Client: What surface does this nanobody cover?

Consultant: An acidic loop, a neighboring turn and nearby strand and helix residues of a Kushneria protein containing an ABC-type transport auxiliary lipoprotein component domain. All structures and binding outcomes here are predicted, not measured.

Client: Here is the target: MMKQLLHASYRSAALVMVALLAGCAGQATEFHRYTLPLADQRPAEPGVSLPDSAPTVAVSSVRLADYLDGQGVVYQTSDIEVNEAQTNLWADNLSAQLTRSLQRTLGDQLSDHRVLGETLAGDRADTGVRVTLSRFQGRYDGLAVLAGQYQLRDAGGNLLTQQHFDLQRPLEDDGYPALVRTLSQGWESVGEQIAAEITRQERSNAGADASANRSPAPSTQSAPAGSPRGTDGS

And the starting binder: ELQLVESGGGLVQAGGSLTVSCAASGFIFSNFAMHWSRQAPGKERELVATIKTSGSTKYADTVKGRFTISRDNAKNTLYLQMNSLKPEDTAMYYCARRDLFDPDLYYWGQGTQVTVSG

Structure prediction before any mutation:
């Protein structure tokens, strides 16, 4: 009688524990962690093997608005409300990923330049790049939004230019994977824009050399032409 | 208010064809992937086909080669062309839009009945 009660007692506890474990297994939260594709590629310091005489670009860590500086992917739910995903996270610090991705894009676009992080470049940089990102998010209307500004500075730290960007790109699909891919593509486009501006500033500085160009300012120099106004090839 | 209205269901003989359509309103249709799902009596709802904003498509294995999803963004309309219909295709067919970031939230229409007689 007592031996059967003891065996029944611990067998009943084992059955309850198995049932509880089975129930808990059905409620496990799935976490998803995302990288920016270019940030995961091999070394982020393109052109480090170039000679010291090559022009050097120093990239500062990308600065984020406070609400972007978390682990979750950000999504805008109204014109005034943002949410941070709870189970869809950046796999690494977002600023670090954006910085590595930007260095890669600049290196690809400026293949004859040394593109280094600010610390590695030291005080030998010919151009400093600083980016502040104010939006890096999905939006309720099916777009990804990248907004912010960048500054280019010369070797002395003087401001060459400050430019704003506001990119909106359609998502191809619902879900965070499509958002992350679209944000990554948008960030590459920002990097391409920065590379083009670096080149423009280098040409302008070369033209402002000691042998100053005395040509009249109203010469036939073309307007900035990033996009042809070709209506016929629409 | 988001609305999805299916139409074009009916009775069709096995081996026949039918097109169902879905009129969408209350959101920018062209910015969203769209889905067709179906629910047969006594069964769980299953995803049948997806069309992305790019026009890329995906199909359930049970309908590949027989069904074609398409969209007309100018008319805010989603289509499902169903060929070589089988009795097991009998179901209520639902147009759906998934929430962008909640994978468990779908916006459904009322559905349109497709009945395939042998």
């Amino acid at each position: 009688m007592m031996k059967q009660l003891l065996h029944a007692s611990y067998r009943s506890a084992a059955l309850v524990m198995v049932a509880l474990l089975a129930g808990c297994a059905g409620q496990a939260t799935e976490f998803h962690r995302y990288t920016l594709p270019l940030a995961d590629q091999r070394p982020a310091e393109p052109g480090v093997s170039l000679p010291d005489s090559a022009p050097t670009v120093a990239v500062s860590s990308v600065r984020l608005a406070d609400y972007l500086d978390g682990q979750g992917v950000v999504y805008q739910t109204s014109d005034i409300e943002v949410n941070e995903a709870q189970t869809n996270l950046w796999a690494d610090n977002l600023s670090a990923q954006l910085t590595r991705s930007l260095q890669r894009t600049l290196g690809d676009q400026l293949s004859d330049h040394r593109v280094l992080g600010e610390t590695l470049a030291g005080d030998r940089a010919d151009t400093g790049v600083r980016v502040t990102l104010s939006r890096f998010q999905g939006r309720y209307d099916g777009l990804a939004v990248l907004a912010g500004q960048y500054q280019l500075r010369d070797a002395g730290g003087n401001l060459l230019t400050q430019q704003h960007f506001d990119l909106q790109r359609p998502l191809e699909d619902d879900g965070y994977p499509a958002l992350v891919r679209t944000l990554s593509q948008g960030w590459e486009s920002v990097g391409e824009q920065i590379a083009a501006e670096i080149t423009r500033q280098e040409r302008s500085n070369a033209g402002a050399d000691a042998s100053a160009n005395r040509s009249p300012a109203p010469s036939t120099q073309s307007a900035p032409a990033g996009s042809p106004r070709g209506t016929d090839g629409s | 208010e988001l609305q999805l209205v299916e139409s074009g269901g009916g009775l069709v003989q096995a081996g026949g064809s039918l097109t169902v359509s879905c009129a969408a309103s209350g959101f920018i249709f062209s910015n969203f992937a769209m889905h067709w799902s179906r629910q047969a009596p006594g069964k769980e709802r299953e995803l049948v086909a997806t069309i992305k904003t790019s026009g890329s498509t995906k199909y359930a294995d049970t309908v590949k080669g027989r069904f074609t999803i398409s969209r007309d963004n100018a008319k805010n309309t989603l289509y499902l062309q169903m060929n070589s219909l089988k009795p097991e295709d009998t179901a209520m067919y639902y147009c759906a839009r998934r929430d962008l970031f909640d994978p468990d939230l779908y916006y459904w229409g009322q559905g349109t009945q497709v009945t395939v007689s042998g």

Numbering is sequential along each chain, not by antibody convention. Swaps are in the binder, and the residues they contact are the target's.

Phe32 in CDR1 rests against Asp141. How does asparagine in place of Phe32 look for binding?

Consultant: Poor; predicted binding deteriorates sharply, with no reliable pose. A small amide probably cannot replace the ring's broad surface.

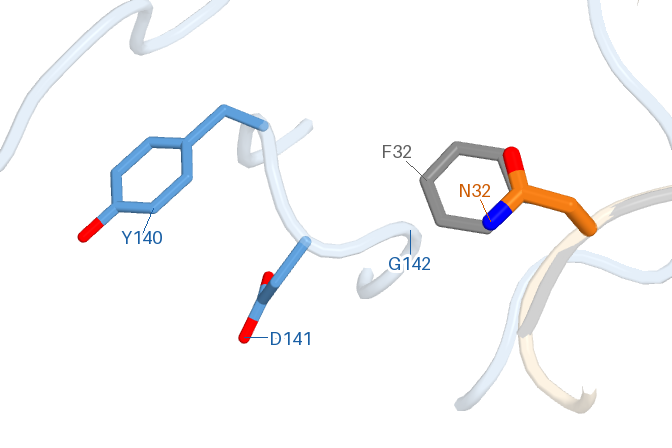
Asparagine in place of Phe32, overlaid near target Asp141, with the old side chain gray, the new orange and the target blue. Each close-up shows one of several predicted models, with close polar atoms joined by dashes; the text counts only contacts that most of the models share.

Client: Asn31 hydrogen-bonds to Asp141's backbone, and Thr53 in CDR2 to that of Leu171 and Glu172. Hypothetically, would tyrosine in place of Asn31 plus histidine in place of Thr53 make binding worse or better?

Consultant: Far worse, by prediction. No credible complex forms; either ring might disrupt those bonds.

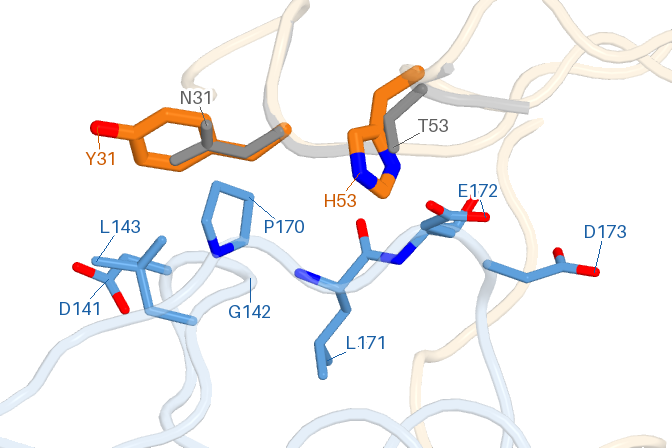
Tyrosine in place of Asn31 and histidine in place of Thr53, overlaid near target Asp141 and Glu172.

Client: In CDR3, Arg98 salt-bridges Asp174, while Phe101 nestles among Tyr75, Gly138, Gly175, Tyr176 and Leu179. Does glutamine in place of Arg98 with aspartate in place of Phe101 strengthen binding?

Consultant: No, modelled binding weakens greatly, leaving the pose uncertain. Losing a charge pair and burying an acid could both hurt.

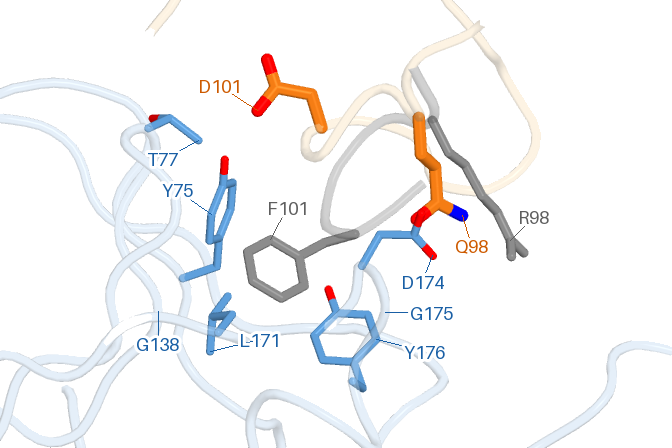
Glutamine in place of Arg98 and aspartate in place of Phe101, overlaid near target Asp174 and Tyr176.

Client: Thr53 touches Glu172 besides bonding to the backbone. Sort isoleucine in place of Thr53: stronger binder, weaker binder, or no change.

Consultant: Weaker binder, as computed. Isoleucine touches Pro170, Leu171 and Glu172, but the hydrogen bonds vanish and binder Ala33 loses Asp173. The hydroxyl seems to matter.

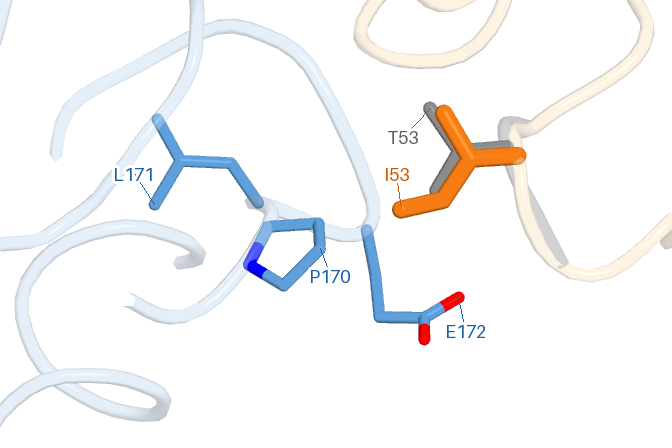
Isoleucine in place of Thr53, near target Pro170, Leu171 and Glu172.

Client: Phe32 meets Asp141, and Ala33 meets Asp173. How does serine in place of Phe32 with tyrosine in place of Ala33 look?

Consultant: Poor; expected binding falls steeply, without a dependable pose. Lost packing, added crowding or both may be responsible.

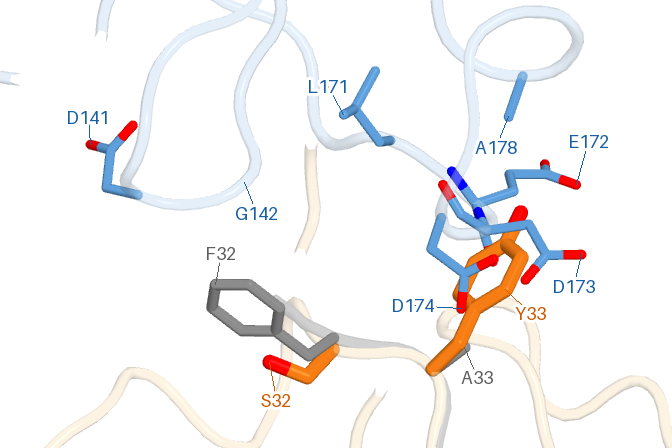
Serine in place of Phe32 and tyrosine in place of Ala33, overlaid near target Asp141 and Asp173.

Client: Phe101 lies against Tyr75, Tyr176 and Leu179. Would asparagine in place of Phe101 be worse or better?

Consultant: Much worse, in the prediction. The mutant finds no convincing placement, suggesting this patch needs a sizable nonpolar partner.

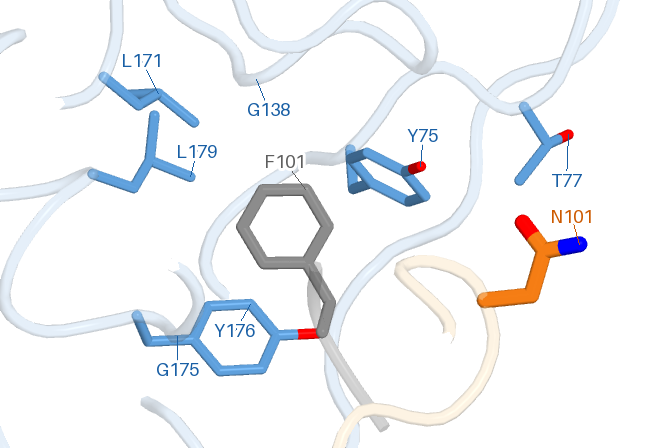
Asparagine in place of Phe101, overlaid near target Tyr75, Tyr176 and Leu179.

Client: Does arginine in place of Ala33, which touches Asp173, bring stronger binding?

Consultant: No, predicted binding weakens drastically, and no clear pose emerges. Arginine complements the loop's charge but is probably too large here.

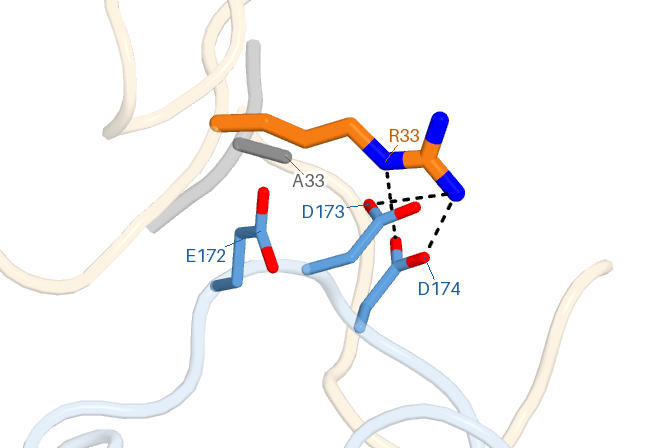
Arginine in place of Ala33, near target Asp173 and Asp174.

Client: Phe32 contacts Asp141, and Arg98 pairs with Asp174. Sort tyrosine in place of both: stronger, weaker or unchanged.

Consultant: Much weaker, as modelled, with no trustworthy complex. Removing the charge may hurt, though the added hydroxyl at 32 could too.

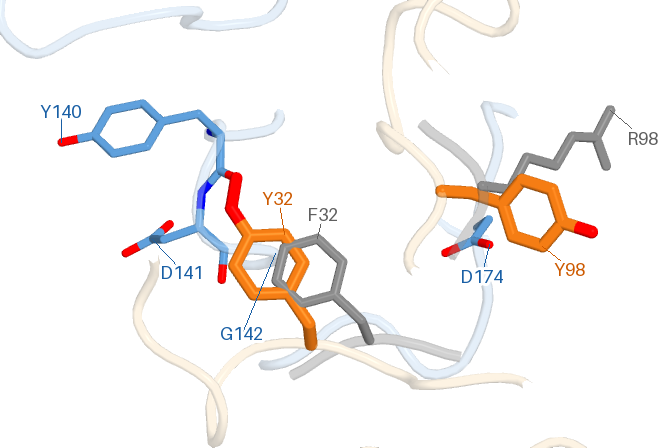
Tyrosine in place of both Phe32 and Arg98, near target Asp141 and Asp174.

Client: Arg98 has that salt bridge; Leu100 touches Tyr140, Gly142 and Asp174 and bonds backbone to backbone with Gly175. How does histidine in place of Arg98 with glutamate in place of Leu100 look?

Consultant: Poor; computed binding deteriorates badly, and the pose is unresolved. A more negative CDR3 plausibly repels the acidic loop.

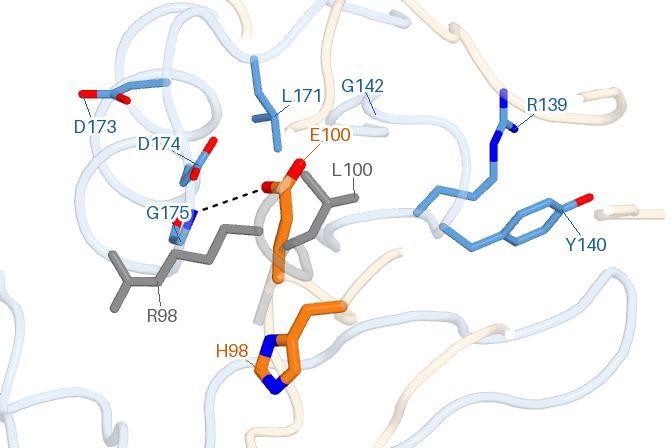
Histidine in place of Arg98 and glutamate in place of Leu100, near target Gly142 and Asp174.

Client: Lys52 salt-bridges Asp173, while Thr53 holds Leu171 and Glu172. Would arginine in place of Lys52 plus tyrosine in place of Thr53 be worse or better?

Consultant: Far worse is the prediction, with no settled pose. The charge survives, so suspicion falls on tyrosine, but neither swap is isolated.

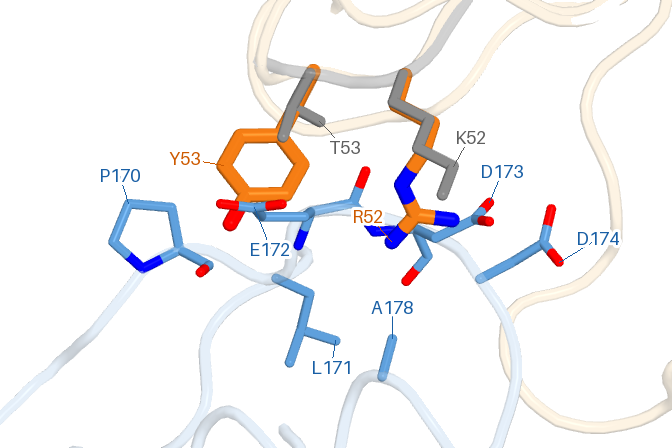
Arginine in place of Lys52 and tyrosine in place of Thr53, overlaid near target Glu172 and Asp173.

Client: Does valine in place of Ala33, against Asp173, give stronger binding than the current lead, still the starting design?

Consultant: Yes, stronger binding is predicted, and this becomes the current lead. Valine reaches both Asp173 and Asp174. That modest extra packing apparently outweighs losing Thr53's backbone bond to Glu172 and Leu100's contact with Asp174.

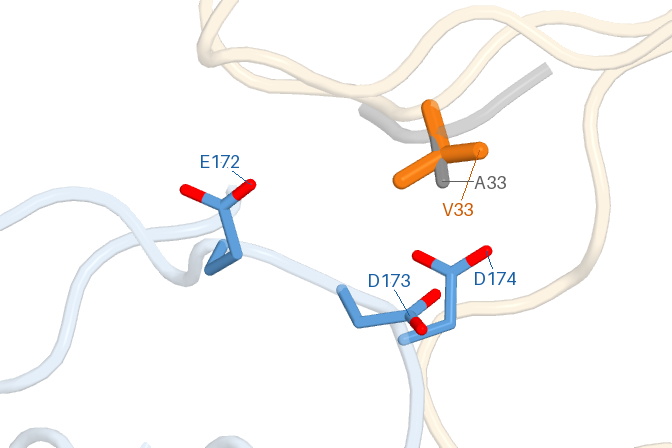
Valine in place of Ala33, near target Asp173 and Asp174.

Client: Phe101 now touches Tyr75, Gly175, Tyr176 and Leu179. Sort methionine in place of Phe101: stronger, weaker or no change.

Consultant: Essentially no predicted change, so phenylalanine stays. Methionine keeps those partners. Binder Leu100 gains Tyr75 and Leu171 while Arg98 loses its salt bridge, perhaps an even trade.

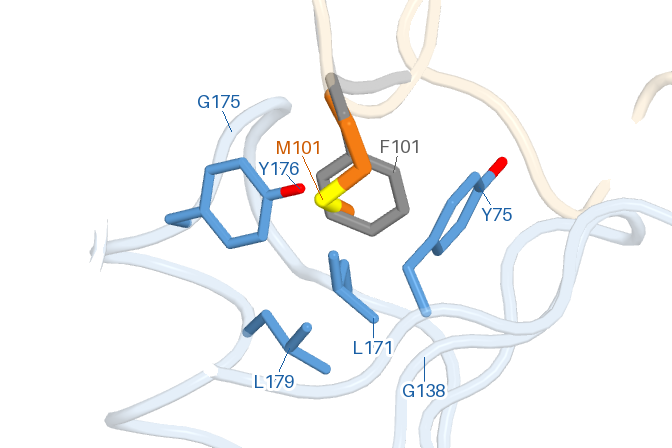
Methionine in place of Phe101, near target Tyr75, Tyr176 and Leu179.

Client: Ile28 grazes Asp141; Leu100 touches Gly142 and bonds to Gly175. How does proline in place of Ile28 with glutamine in place of Leu100 look?

Consultant: Promising: modelled binding improves, and both swaps join the current lead. Proline settles against Asp141; glutamine keeps the backbone bond but loses Gly142. Proline may steady CDR1, though the credit cannot be divided.

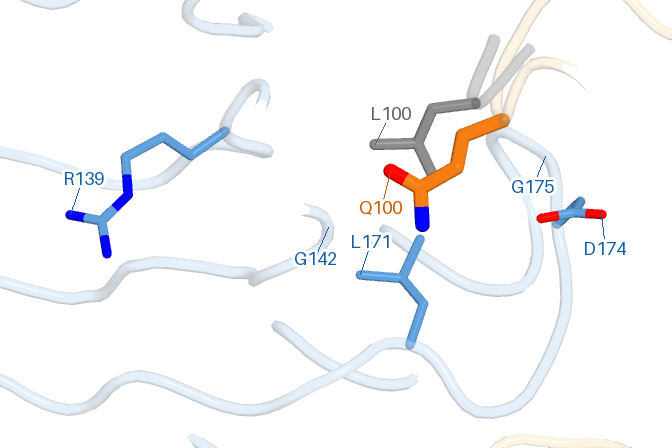
Glutamine in place of Leu100, near target Gly142 and Gly175.

Client: Val33 sits against Asp173 and Asp174. Would arginine in place of Val33 make binding worse or better?

Consultant: Far worse, as computed. Again no reliable pose appears, reinforcing the likely size limit.

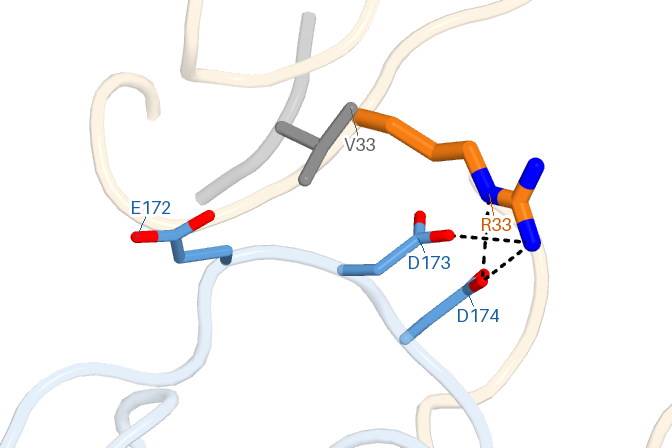
Arginine in place of Val33, near target Asp173 and Asp174.

Client: Pro28 touches Asp141; Asn31 bonds to that residue's backbone and contacts Gly142 and Leu143. Does lysine in place of Pro28 with isoleucine in place of Asn31 beat the current lead?

Consultant: No, predicted binding weakens greatly. The binder shifts: lysine only brushes Asp141 and Leu171, and isoleucine meets Leu171. Binder Phe27, Arg97 and Phe101 gain contacts, but Val33 loses Asp173, and Lys52 loses Glu172 and its salt bridge. Losing Asn31's anchoring bond may contribute.

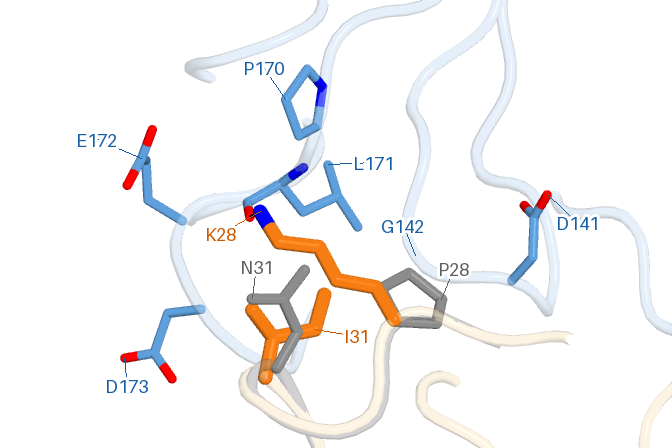
Lysine in place of Pro28 and isoleucine in place of Asn31, near target Asp141 and Leu171, with the old binder overlaid.

Client: Sort phenylalanine in place of Asn31, the partner of Asp141's backbone: stronger, weaker or unchanged.

Consultant: Much weaker, by prediction, with no convincing complex. The ring cannot supply that hydrogen bond and may crowd the turn.

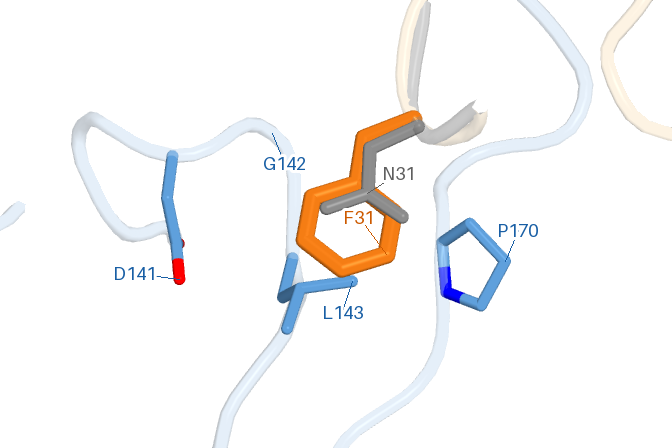
Phenylalanine in place of Asn31, overlaid near target Asp141, Gly142 and Leu143.

Client: In the current lead, Phe101 touches Tyr75, Leu171, Gly175, Tyr176 and Leu179. How does methionine in place of Phe101 look here?

Consultant: Promising: expected binding improves, and the swap is kept. Methionine retains all but Leu171, while binder Gln100 now touches Gly142 and hydrogen-bonds to its backbone. The flexible chain may let glutamine settle, which could explain why this swap is neutral alongside Leu100.

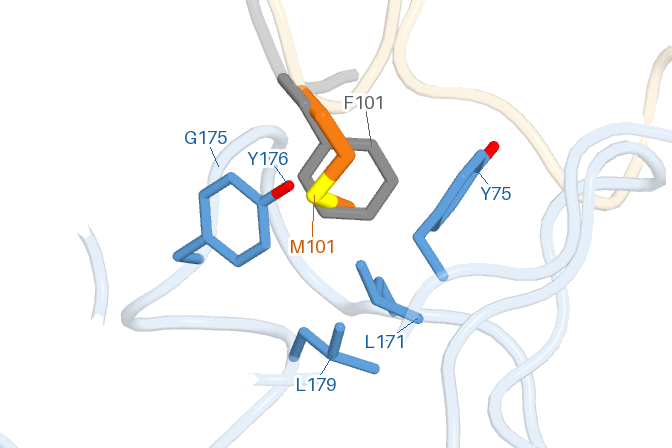
Methionine in place of Phe101, near target Tyr75, Leu171 and Tyr176.

Client: Which design is best overall?

Consultant: The one carrying Pro28, Val33, Gln100 and Met101, with a confidently modelled interface and far better predicted binding than the start: ELQLVESGGGLVQAGGSLTVSCAASGFPFSNFVMHWSRQAPGKERELVATIKTSGSTKYADTVKGRFTISRDNAKNTLYLQMNSLKPEDTAMYYCARRDQMDPDLYYWGQGTQVTVSG

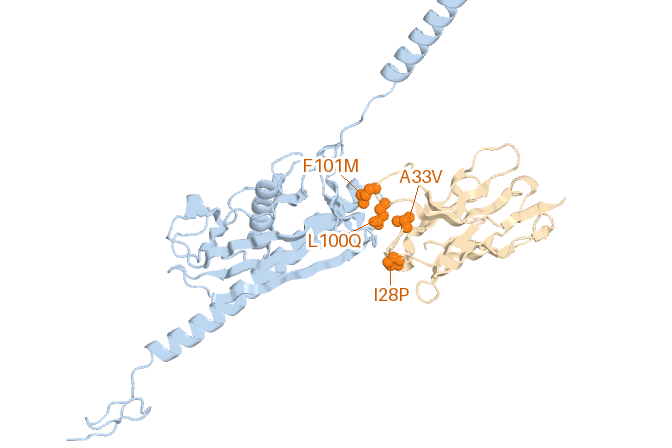
The final complex, with the target pale blue, the binder pale orange and the changed side chains as orange spheres.

Client: What does this target want from a binder?

Consultant: The predictions favor small hydrogen-bonding side chains, Asn31 and Thr53, against exposed target backbone, with Phe32 covering Asp141. Along the acidic loop they favor compact Val33 and positive Lys52 and Arg98, though only Lys52 ends with a salt bridge and neither charged residue is swapped alone. Position 101 needs a hydrophobic side chain against Tyr75, Tyr176 and Leu179, preferably methionine once Pro28 and Gln100 are present.

They argue against hydrophobic replacements at 31 or 53, arginine at 33, small polar residues at 32 or 101 and, less certainly, a more negative CDR3.